The target is the ribonuclease P protein component from Eubacteriales: MTRTTALTENREFKRAYARGKTRAGKYLAVYCFRNRRNAGVNRYGLTVSKKVGNAVQRNRAKRLLRESLRLLEPRMKTGYDLVLVARTRILGARCQQVQSAMEEIFTEFGLIEGPRHD

The starting binder is a nanobody, numbered sequentially along its chain: QVQLVESGGGLVQAGDSLRLSCAASGRTFDDLAMGWFRQAPGKERERVASIIDLIDFTDYADSVKGRFTISRDNAKRTLYLQMNTLKPEDTAVYYCAARYNGDHYYWGQGTQVTVSS

Predicted complex (target, then binder):
């Protein structure tokens, strides 16, 4: 059973936006919706702020989110739909900075165990 | 901290239109997930409309779809609710709400809308 699959339908994105919990940081915003149908998995969507304009910038922003998510995914609780939205400041960030910001948000949602400074 | 002030409520007749405004201060307006809620006497506060400008997202309660329109003006730091074809069941105190980083809602004081038959 996979731990993470992609969100594929627009209404799934809308549900997370409308009904999910939200946290915003410097580089990304996260919308988190508890989905009982996600037995043993999380489902995610990666998207980019409307302020990020050209295709190269948007693809880089998504890649930074994807790489950071891949590093954190093994530590995450399952049963959630997550939409991660890259903000414009992500374009100036290194992967480590994005990962740290993402980890902080996931910790605040209770999706990752343990204190950061353990 | 975010401060929200609603205006534009009042007494109108069924079928009329009304436009609510919500002035926001204290935070970066563009980053707020905002919405309108309402509470009729003796009922739970319910979501009416939501807007997330970051991703061009809007959503509405079924009871107001096609009649109400949420919008925002970033230059004026103002959230709007255009309410058309008002019905007596729309009578409530309307609240502007915002979320910024965390689970906490910031609320305005509310503005009364009364729709007579």
């Amino acid at each position: 059973m996979t731990r993470t699959t992609a969100l594929t339908e627009n209404r799934e994105f809308k549900r997370a936006y409308a009904r999910g919990k939200t946290r915003a940081g410097k580089y990304l915003a996260v919308y988190c919706f508890r989905n009982r149908r996600n037995a043993g998995v999380n489902r995610y969507g990666l998207t980019v702020s409307k302020k990020v304009g050209n295709a190269v910038q948007r693809n880089r922003a998504k890649r930074l989110l994807r790489e950071s998510l891949r590093l954190l995914e093994p530590r995450m609780k399952t049963g959630y739909d997550l939409v991660l939205v890259a903000r414009t400041r992500i374009l100036g960030a290194r992967c480590q900075q994005v990962q740290s910001a993402m980890e902080e948000i996931f910790t605040e949602f209770g999706l990752i165990e343990g204190p950061r400074h353990d | 901290q975010v401060q929200l002030v609603e205006s534009g409520g009042g007494l109108v007749q069924a079928g009329d239109s009304l436009r609510l405004s919500c002035a926001a201060s204290g935070r970066t307006f563009d980053d707020l997930a905002m919405g309108w809620f309402r509470q009729a006497p003796g009922k739970e506060r319910e979501r009416v409309a939501s807007i997330i400008d970051l991703i061009d997202f809007t959503d509405y309660a079924d009871s107001v779809k096609g009649r109400f329109t949420i919008s925002r003006d970033n230059a004026k730091r103002t959230l709007y609710l255009q309410m058309n074809t008002l019905k007596p069941e729309d009578t409530a105190v309307y609240y502007c709400a915002a979320r910024y980083n965390g689970d906490h809602y910031y609320w305005g004081q509310g503005t009364q809308v009364t729709v007579s038959s």

All structures and outcomes here are computed predictions, not laboratory measurements.

The first variant is D53P+D103P. The binder's D53, in CDR2, forms a salt bridge with target K50, while D103, in CDR3, rests against target K21. The pair comes out behind the starting design in the prediction. No reliable pose emerges, but proline removes both charges and may also distort the loops.

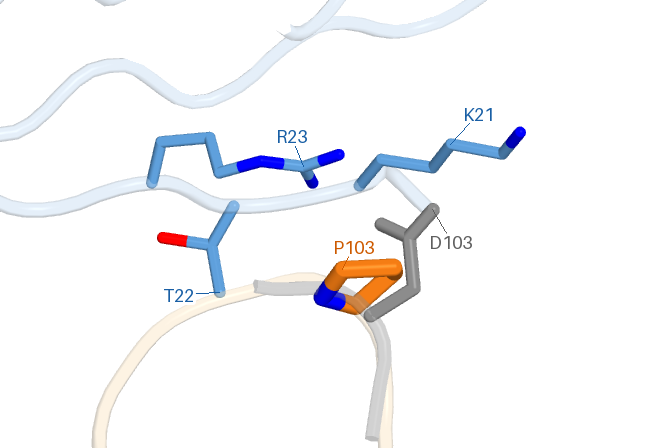
D103P beside target K21, T22 and R23, with the old side chain in gray, the new one in orange and target residues in blue. Only one of the repeated predictions is pictured each time, with dashes for its possible hydrogen bonds; the discussion ignores those that don't recur across predictions.

D30N+L54T alters CDR1's D30, which pairs with target K51, and CDR2's L54, which touches target S49 and V85 and bonds to K50 backbone to backbone. In the prediction it comes out behind, with its placement uncertain. Either the lost charge or the smaller, more polar side chain could be responsible.

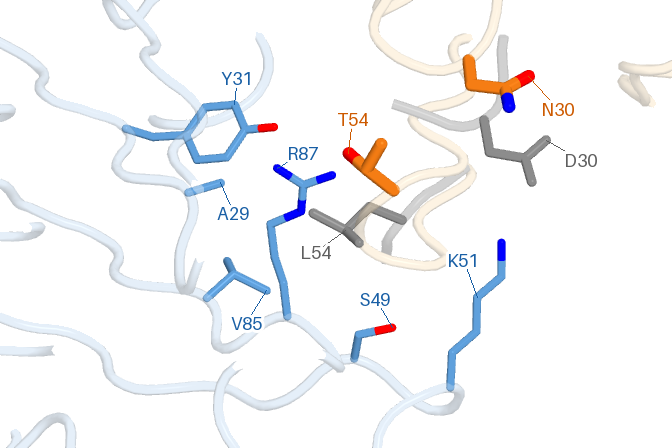
L54T and D30N near target S49, K51 and V85.

D30E+D31Q+L54A revisits both positions and also replaces D31, the binder's salt-bridge partner for target R87. It too comes out behind, without a dependable pose. E30 keeps its charge, so neutralizing D31 or trimming L54 seems the likelier cost.

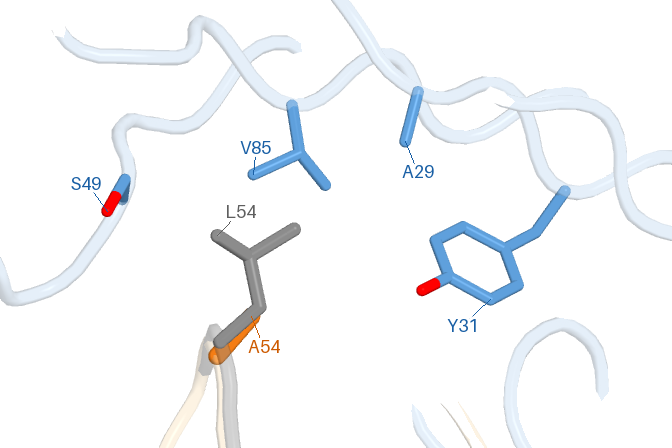
L54A with target A29, Y31, S49 and V85.

In D53Q+N101D, the acid facing target K50 becomes an amide, and CDR3's N101, which grazes target R23 and A24, becomes an acid. The prediction puts this variant behind. Its contacts are unresolved, but net charge is unchanged, suggesting that where a charge sits matters.

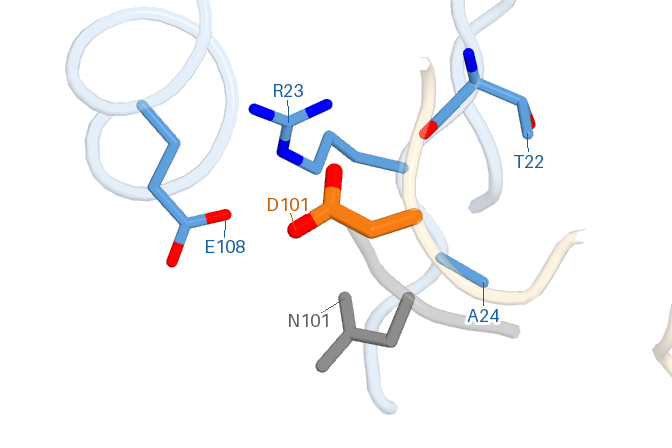
N101D near target T22, R23 and A24.

I52L+D56W changes two CDR2 residues: I52 lies against target Y17 and Y31, and D56 only brushes target K50. The result is about level with the start. With no trustworthy pose, it is unclear how the bulky tryptophan is accommodated.

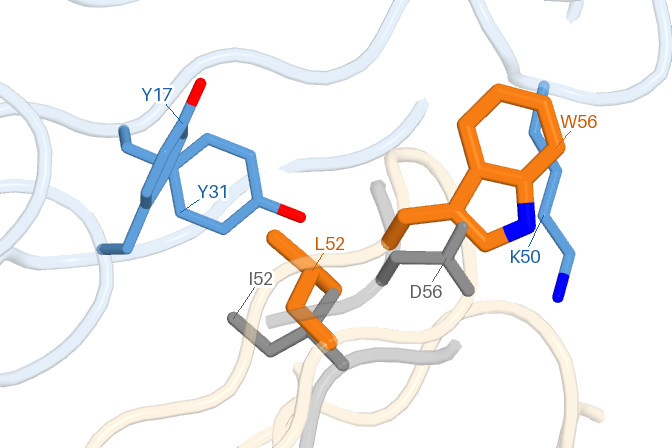
I52L and D56W alongside target Y17, Y31 and K50.

I52V+D59G shortens that same isoleucine and removes the side chain of CDR2's D59, which scarcely reaches target K14. This also comes out roughly even, so the start remains the current lead. The binder's V52 still meets target Y31, while G59 makes no lasting contact. A smaller hydrophobic residue appears tolerable at position 52.

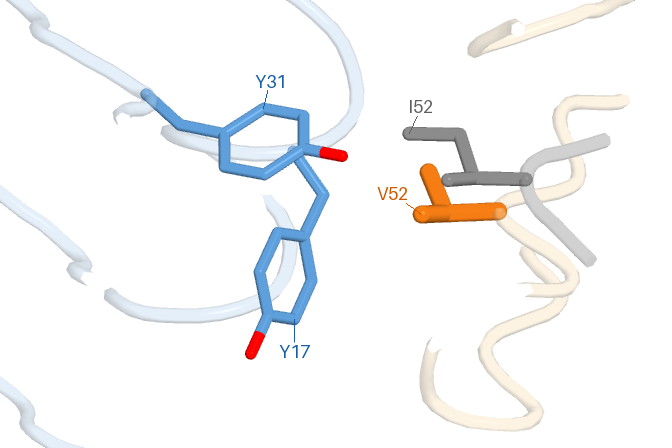
I52V next to target Y17 and Y31.

I55S+D59G+G102N repeats the glycine change and adds two others. CDR2's I55 nestles against target Y17 and V85, and CDR3's G102 lightly touches target T22 and R23. The variant comes out behind in the prediction and cannot be placed reliably. Since D59G was tolerated alongside I52V, suspicion falls on the other two changes.

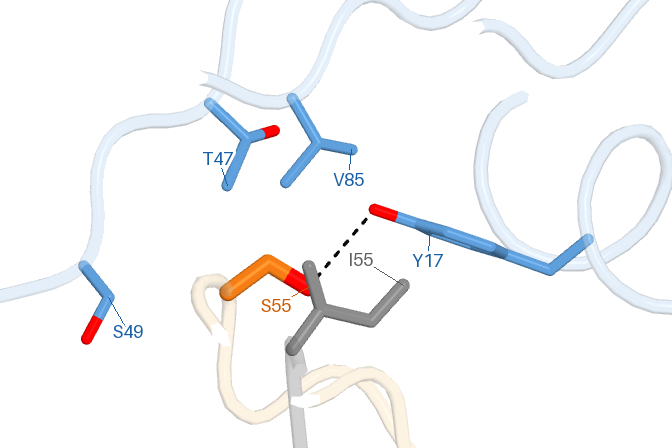
I55S among target Y17, T47, S49 and V85.

D30E+I52V+D103Y lengthens the acid paired with target K51, trims the residue on target Y17 and Y31, and replaces the aspartate against target K21. It comes out ahead in the prediction and becomes the current lead, carrying all three changes forward. The binder's E30 and V52 keep those partners, and Y103 covers target G20 as well as K21. Elsewhere, binder D31 gains contact with target A24, S50 touches target A18, and R99 hydrogen-bonds to that alanine's backbone. A broad aromatic ring plausibly suits the target's G20–K21 stretch, though its contribution is not isolated.

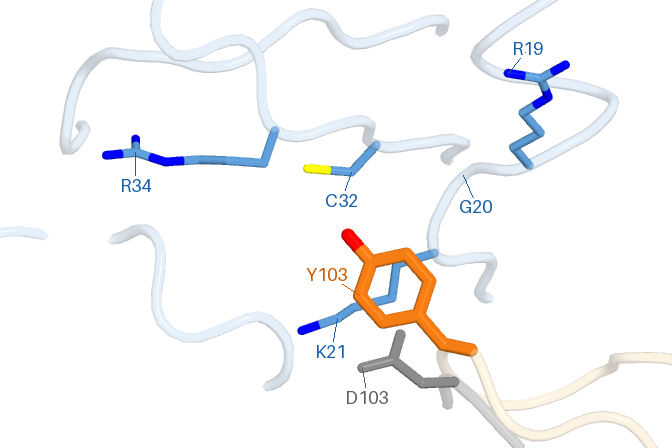
D103Y beside target R19, G20 and K21.

S50A+I55H+Y103K changes the binder's contacts with target A18, with Y17 and V85, and with G20 and K21, respectively. It falls far behind the current lead, and no convincing pose forms. Lysine beside target K21 may be repelled, and histidine may fit poorly where isoleucine sat.

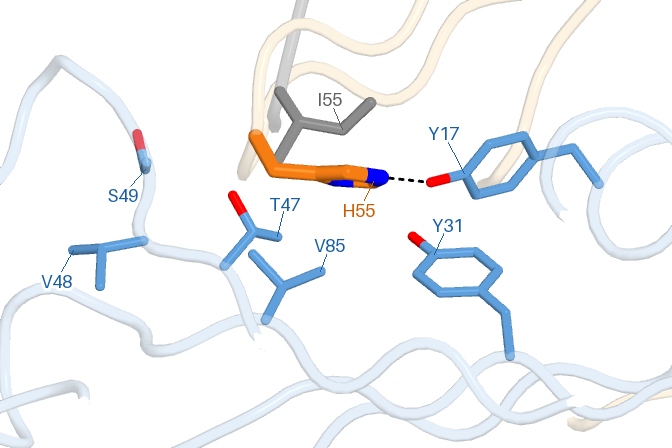
I55H surrounded by target Y17, T47, S49 and V85.

Next is D31R+N101E+G102S. In the current lead, D31 touches target A24 and pairs with R87, N101 hydrogen-bonds to target R23, and G102 shares a backbone hydrogen bond with target T22. The prediction leaves this variant far behind. Its geometry is uncertain, but turning a salt bridge into two facing arginines is a likely cost.

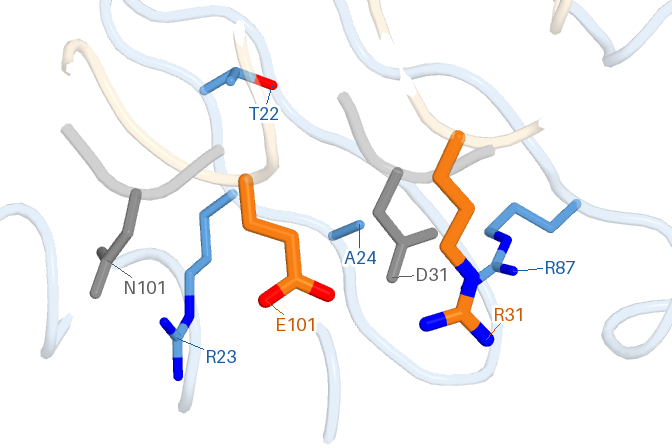
D31R and N101E with target T22, R23, A24 and R87.

D31E+D53T modifies the acids paired with target R87 and K50. This one comes out behind. Neither new residue holds a steady contact, and binder S50 loses target A18. Glutamate preserves the charge at position 31 without preserving the bridge, so reach may matter, although D53T could also have unsettled it.

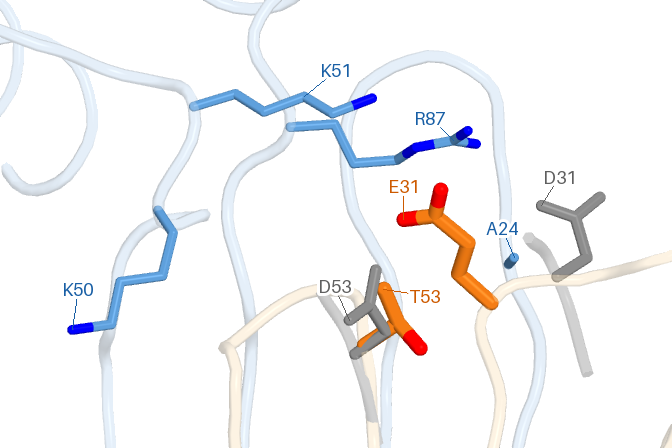
D31E and D53T near target A24, K50, K51 and R87.

D31P+F57R+Y103P replaces the partner of target R87 and two rings: CDR2's F57, lying on target K14 and Y17, and Y103, on target G20 and K21. In the prediction it lands far behind, with no settled pose. Lost aromatic packing, a positive charge near target K14 and two backbone-restricting prolines could all contribute.

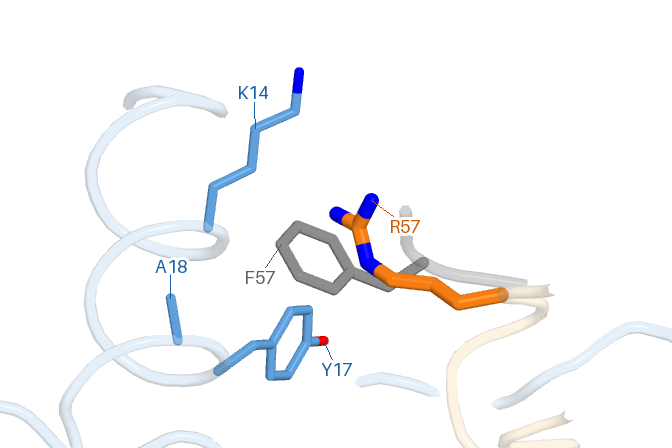
F57R beside target K14, Y17 and A18.

V52M+D56E+R99Q involves binder V52, against target Y17 and Y31, and D56, now salt-bridged to target K50. CDR3's R99 touches target R19 and hydrogen-bonds to the backbone of Y17, A18 and G20. The variant comes out far behind, and its contacts cannot be read reliably. Arginine can donate hydrogen bonds to several carbonyls at a helix end, which the shorter glutamine probably cannot match.

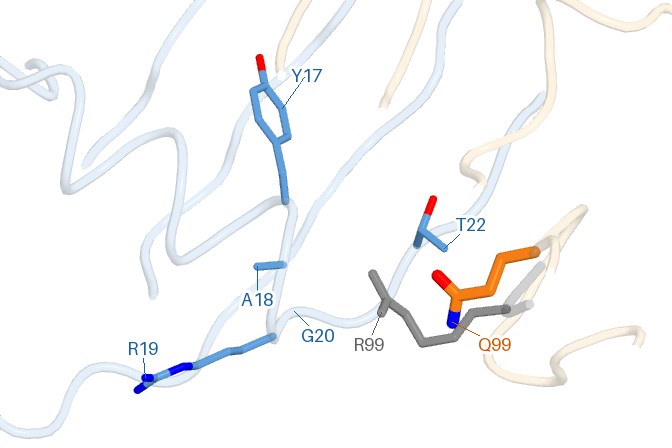
R99Q with target Y17, A18, R19 and G20.

D59Q+N101Y swaps out two polar residues, which in the current lead form a salt bridge with target K14 and a hydrogen bond with target R23. It trails far behind in the prediction. No pose is dependable enough to show why, but the missing charge or crowding by tyrosine might explain it.

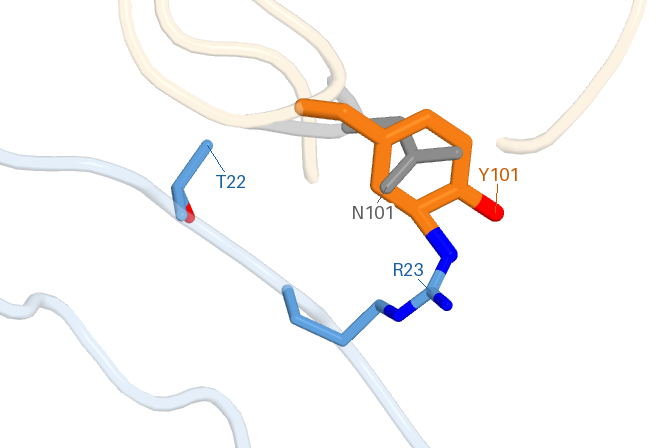
N101Y next to target T22 and R23.

I55F+F57Q+Y103W redistributes the binder's rings. I55 and F57 both touch target Y17, with V85 and K14 as their respective other partners, while Y103 covers target G20 and K21. The combination comes out far behind, without a clear binding position. Phenylalanine may be too large at 55, and glutamine gives up the flat surface at 57.

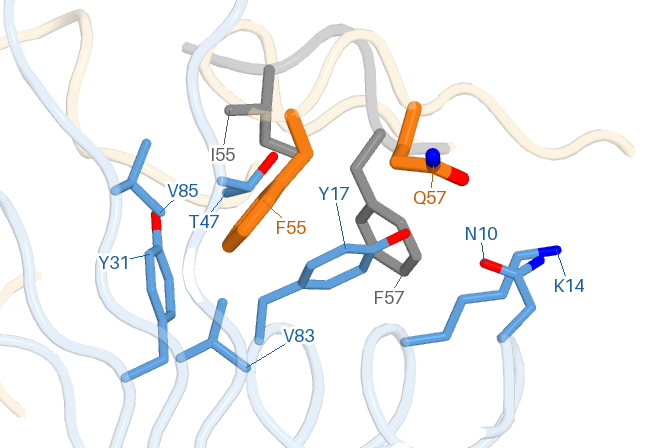
I55F and F57Q among target K14, Y17, T47 and V85.

A33Y+I55T enlarges a CDR1 alanine that has no stable target contact and shrinks the isoleucine on target Y17 and V85. The prediction puts it far ahead, and both changes enter the current lead. Y33 lies against target Y17 and A18, while T55 meets target T47 and V85. Binder E30 gains a salt bridge to target R87, R99 leans on target A18, and D53's backbone hydrogen bond moves from target K50 to K51. Binder S50 and V52 let go of target A18 and Y31, respectively. Tyrosine may fill unused space along the target helix while threonine suits the neighboring strands, but the two effects cannot be separated.

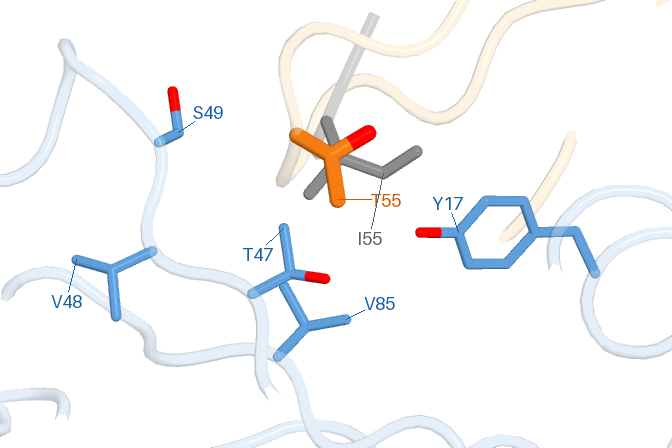
I55T with target Y17, T47, S49 and V85.

L32R+T55S replaces a CDR1 leucine with no consistent target contact and takes a methyl group off the threonine touching target T47 and V85. It comes out ahead in the prediction and takes over as the current lead. R32 hydrogen-bonds to target T22, and S55 keeps threonine's contacts while adding a hydrogen bond to target Y17. Binder Y33 now engages target Y31 and D31 presses against target R87, though N101 loses contacts with target R23 and A24. Either new side chain could be helping. Serine at 55 also appeared in a variant that fell behind, so its companions probably matter.

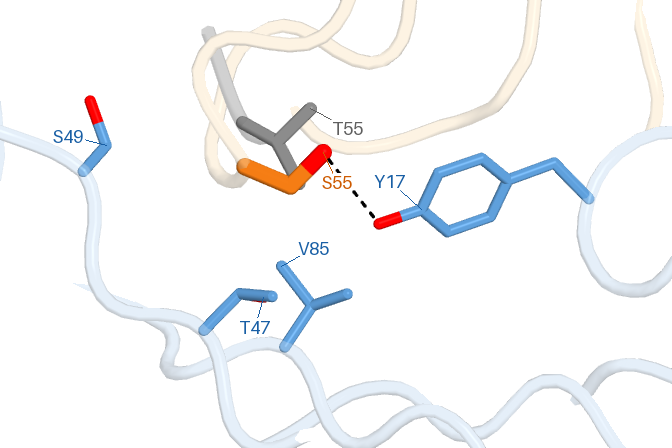
T55S near target Y17, T47, S49 and V85.

T28D+F57W+R99I changes CDR1's T28, which skims target R87, and F57, on target K14 and Y17. It also replaces R99, which bonds to the backbone of target Y17 and G20 and touches A18 and T22. This variant comes out far behind in the prediction. The pose shifts: W57 keeps phenylalanine's partners and adds target N10, but D28 finds no steady partner, I99 hardly reaches target A18, and binder D31 loses its bridge to target R87. Losing arginine's hydrogen bonds is a plausible cause, consistent with the variant containing R99Q.

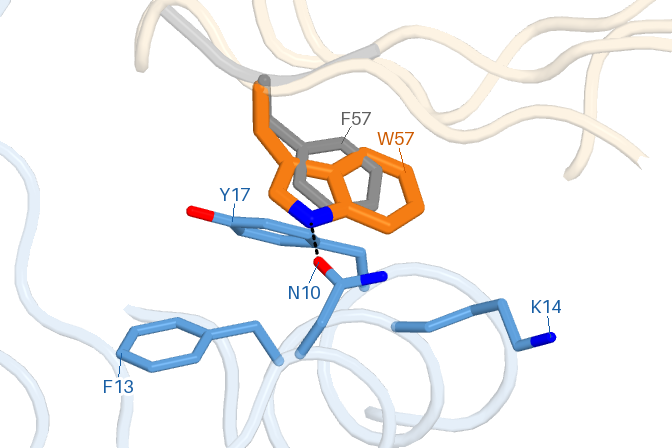
F57W beside target N10, F13, K14 and Y17.

The best design overall, far ahead of the start in the prediction, carries D30E+L32R+A33Y+I52V+I55S+D103Y: QVQLVESGGGLVQAGDSLRLSCAASGRTFEDRYMGWFRQAPGKERERVASIVDLSDFTDYADSVKGRFTISRDNAKRTLYLQMNTLKPEDTAVYYCAARYNGYHYYWGQGTQVTVSS

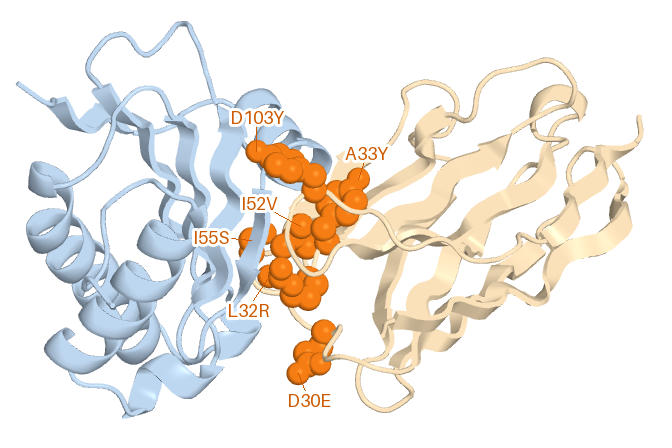
The whole final complex, with the target in pale blue, the binder in pale orange and side chains that differ from the start as orange spheres.

The predictions favor a binder that surrounds target Y17, with aromatic rings at 33 and 57, a compact hydrophobic residue at 52, and a small hydroxyl-bearing residue at 55 that also reaches target T47 and V85. Along the target's helix end and the following strand, they favor arginine at 99 for backbone hydrogen bonds and tyrosine at 103 for packing, with binder R32 and G102 bonding to target T22.

Around that center, the predictions favor well-placed acids: binder D31, D53 and D59 pair with target R87, K51 and K14, respectively, while binder D56 and the backbone of L54 hydrogen-bond to target S49. The binder's framework R47 sits near the like-charged target K14, a possible weakness that no variant tests.

The changes to avoid appear to be removing those acids or R99, placing positive charges at 31, 57 or 103, putting rings at 55, and introducing prolines into the contact loops. Because every variant combines changes, these preferences are inferences about predicted binding.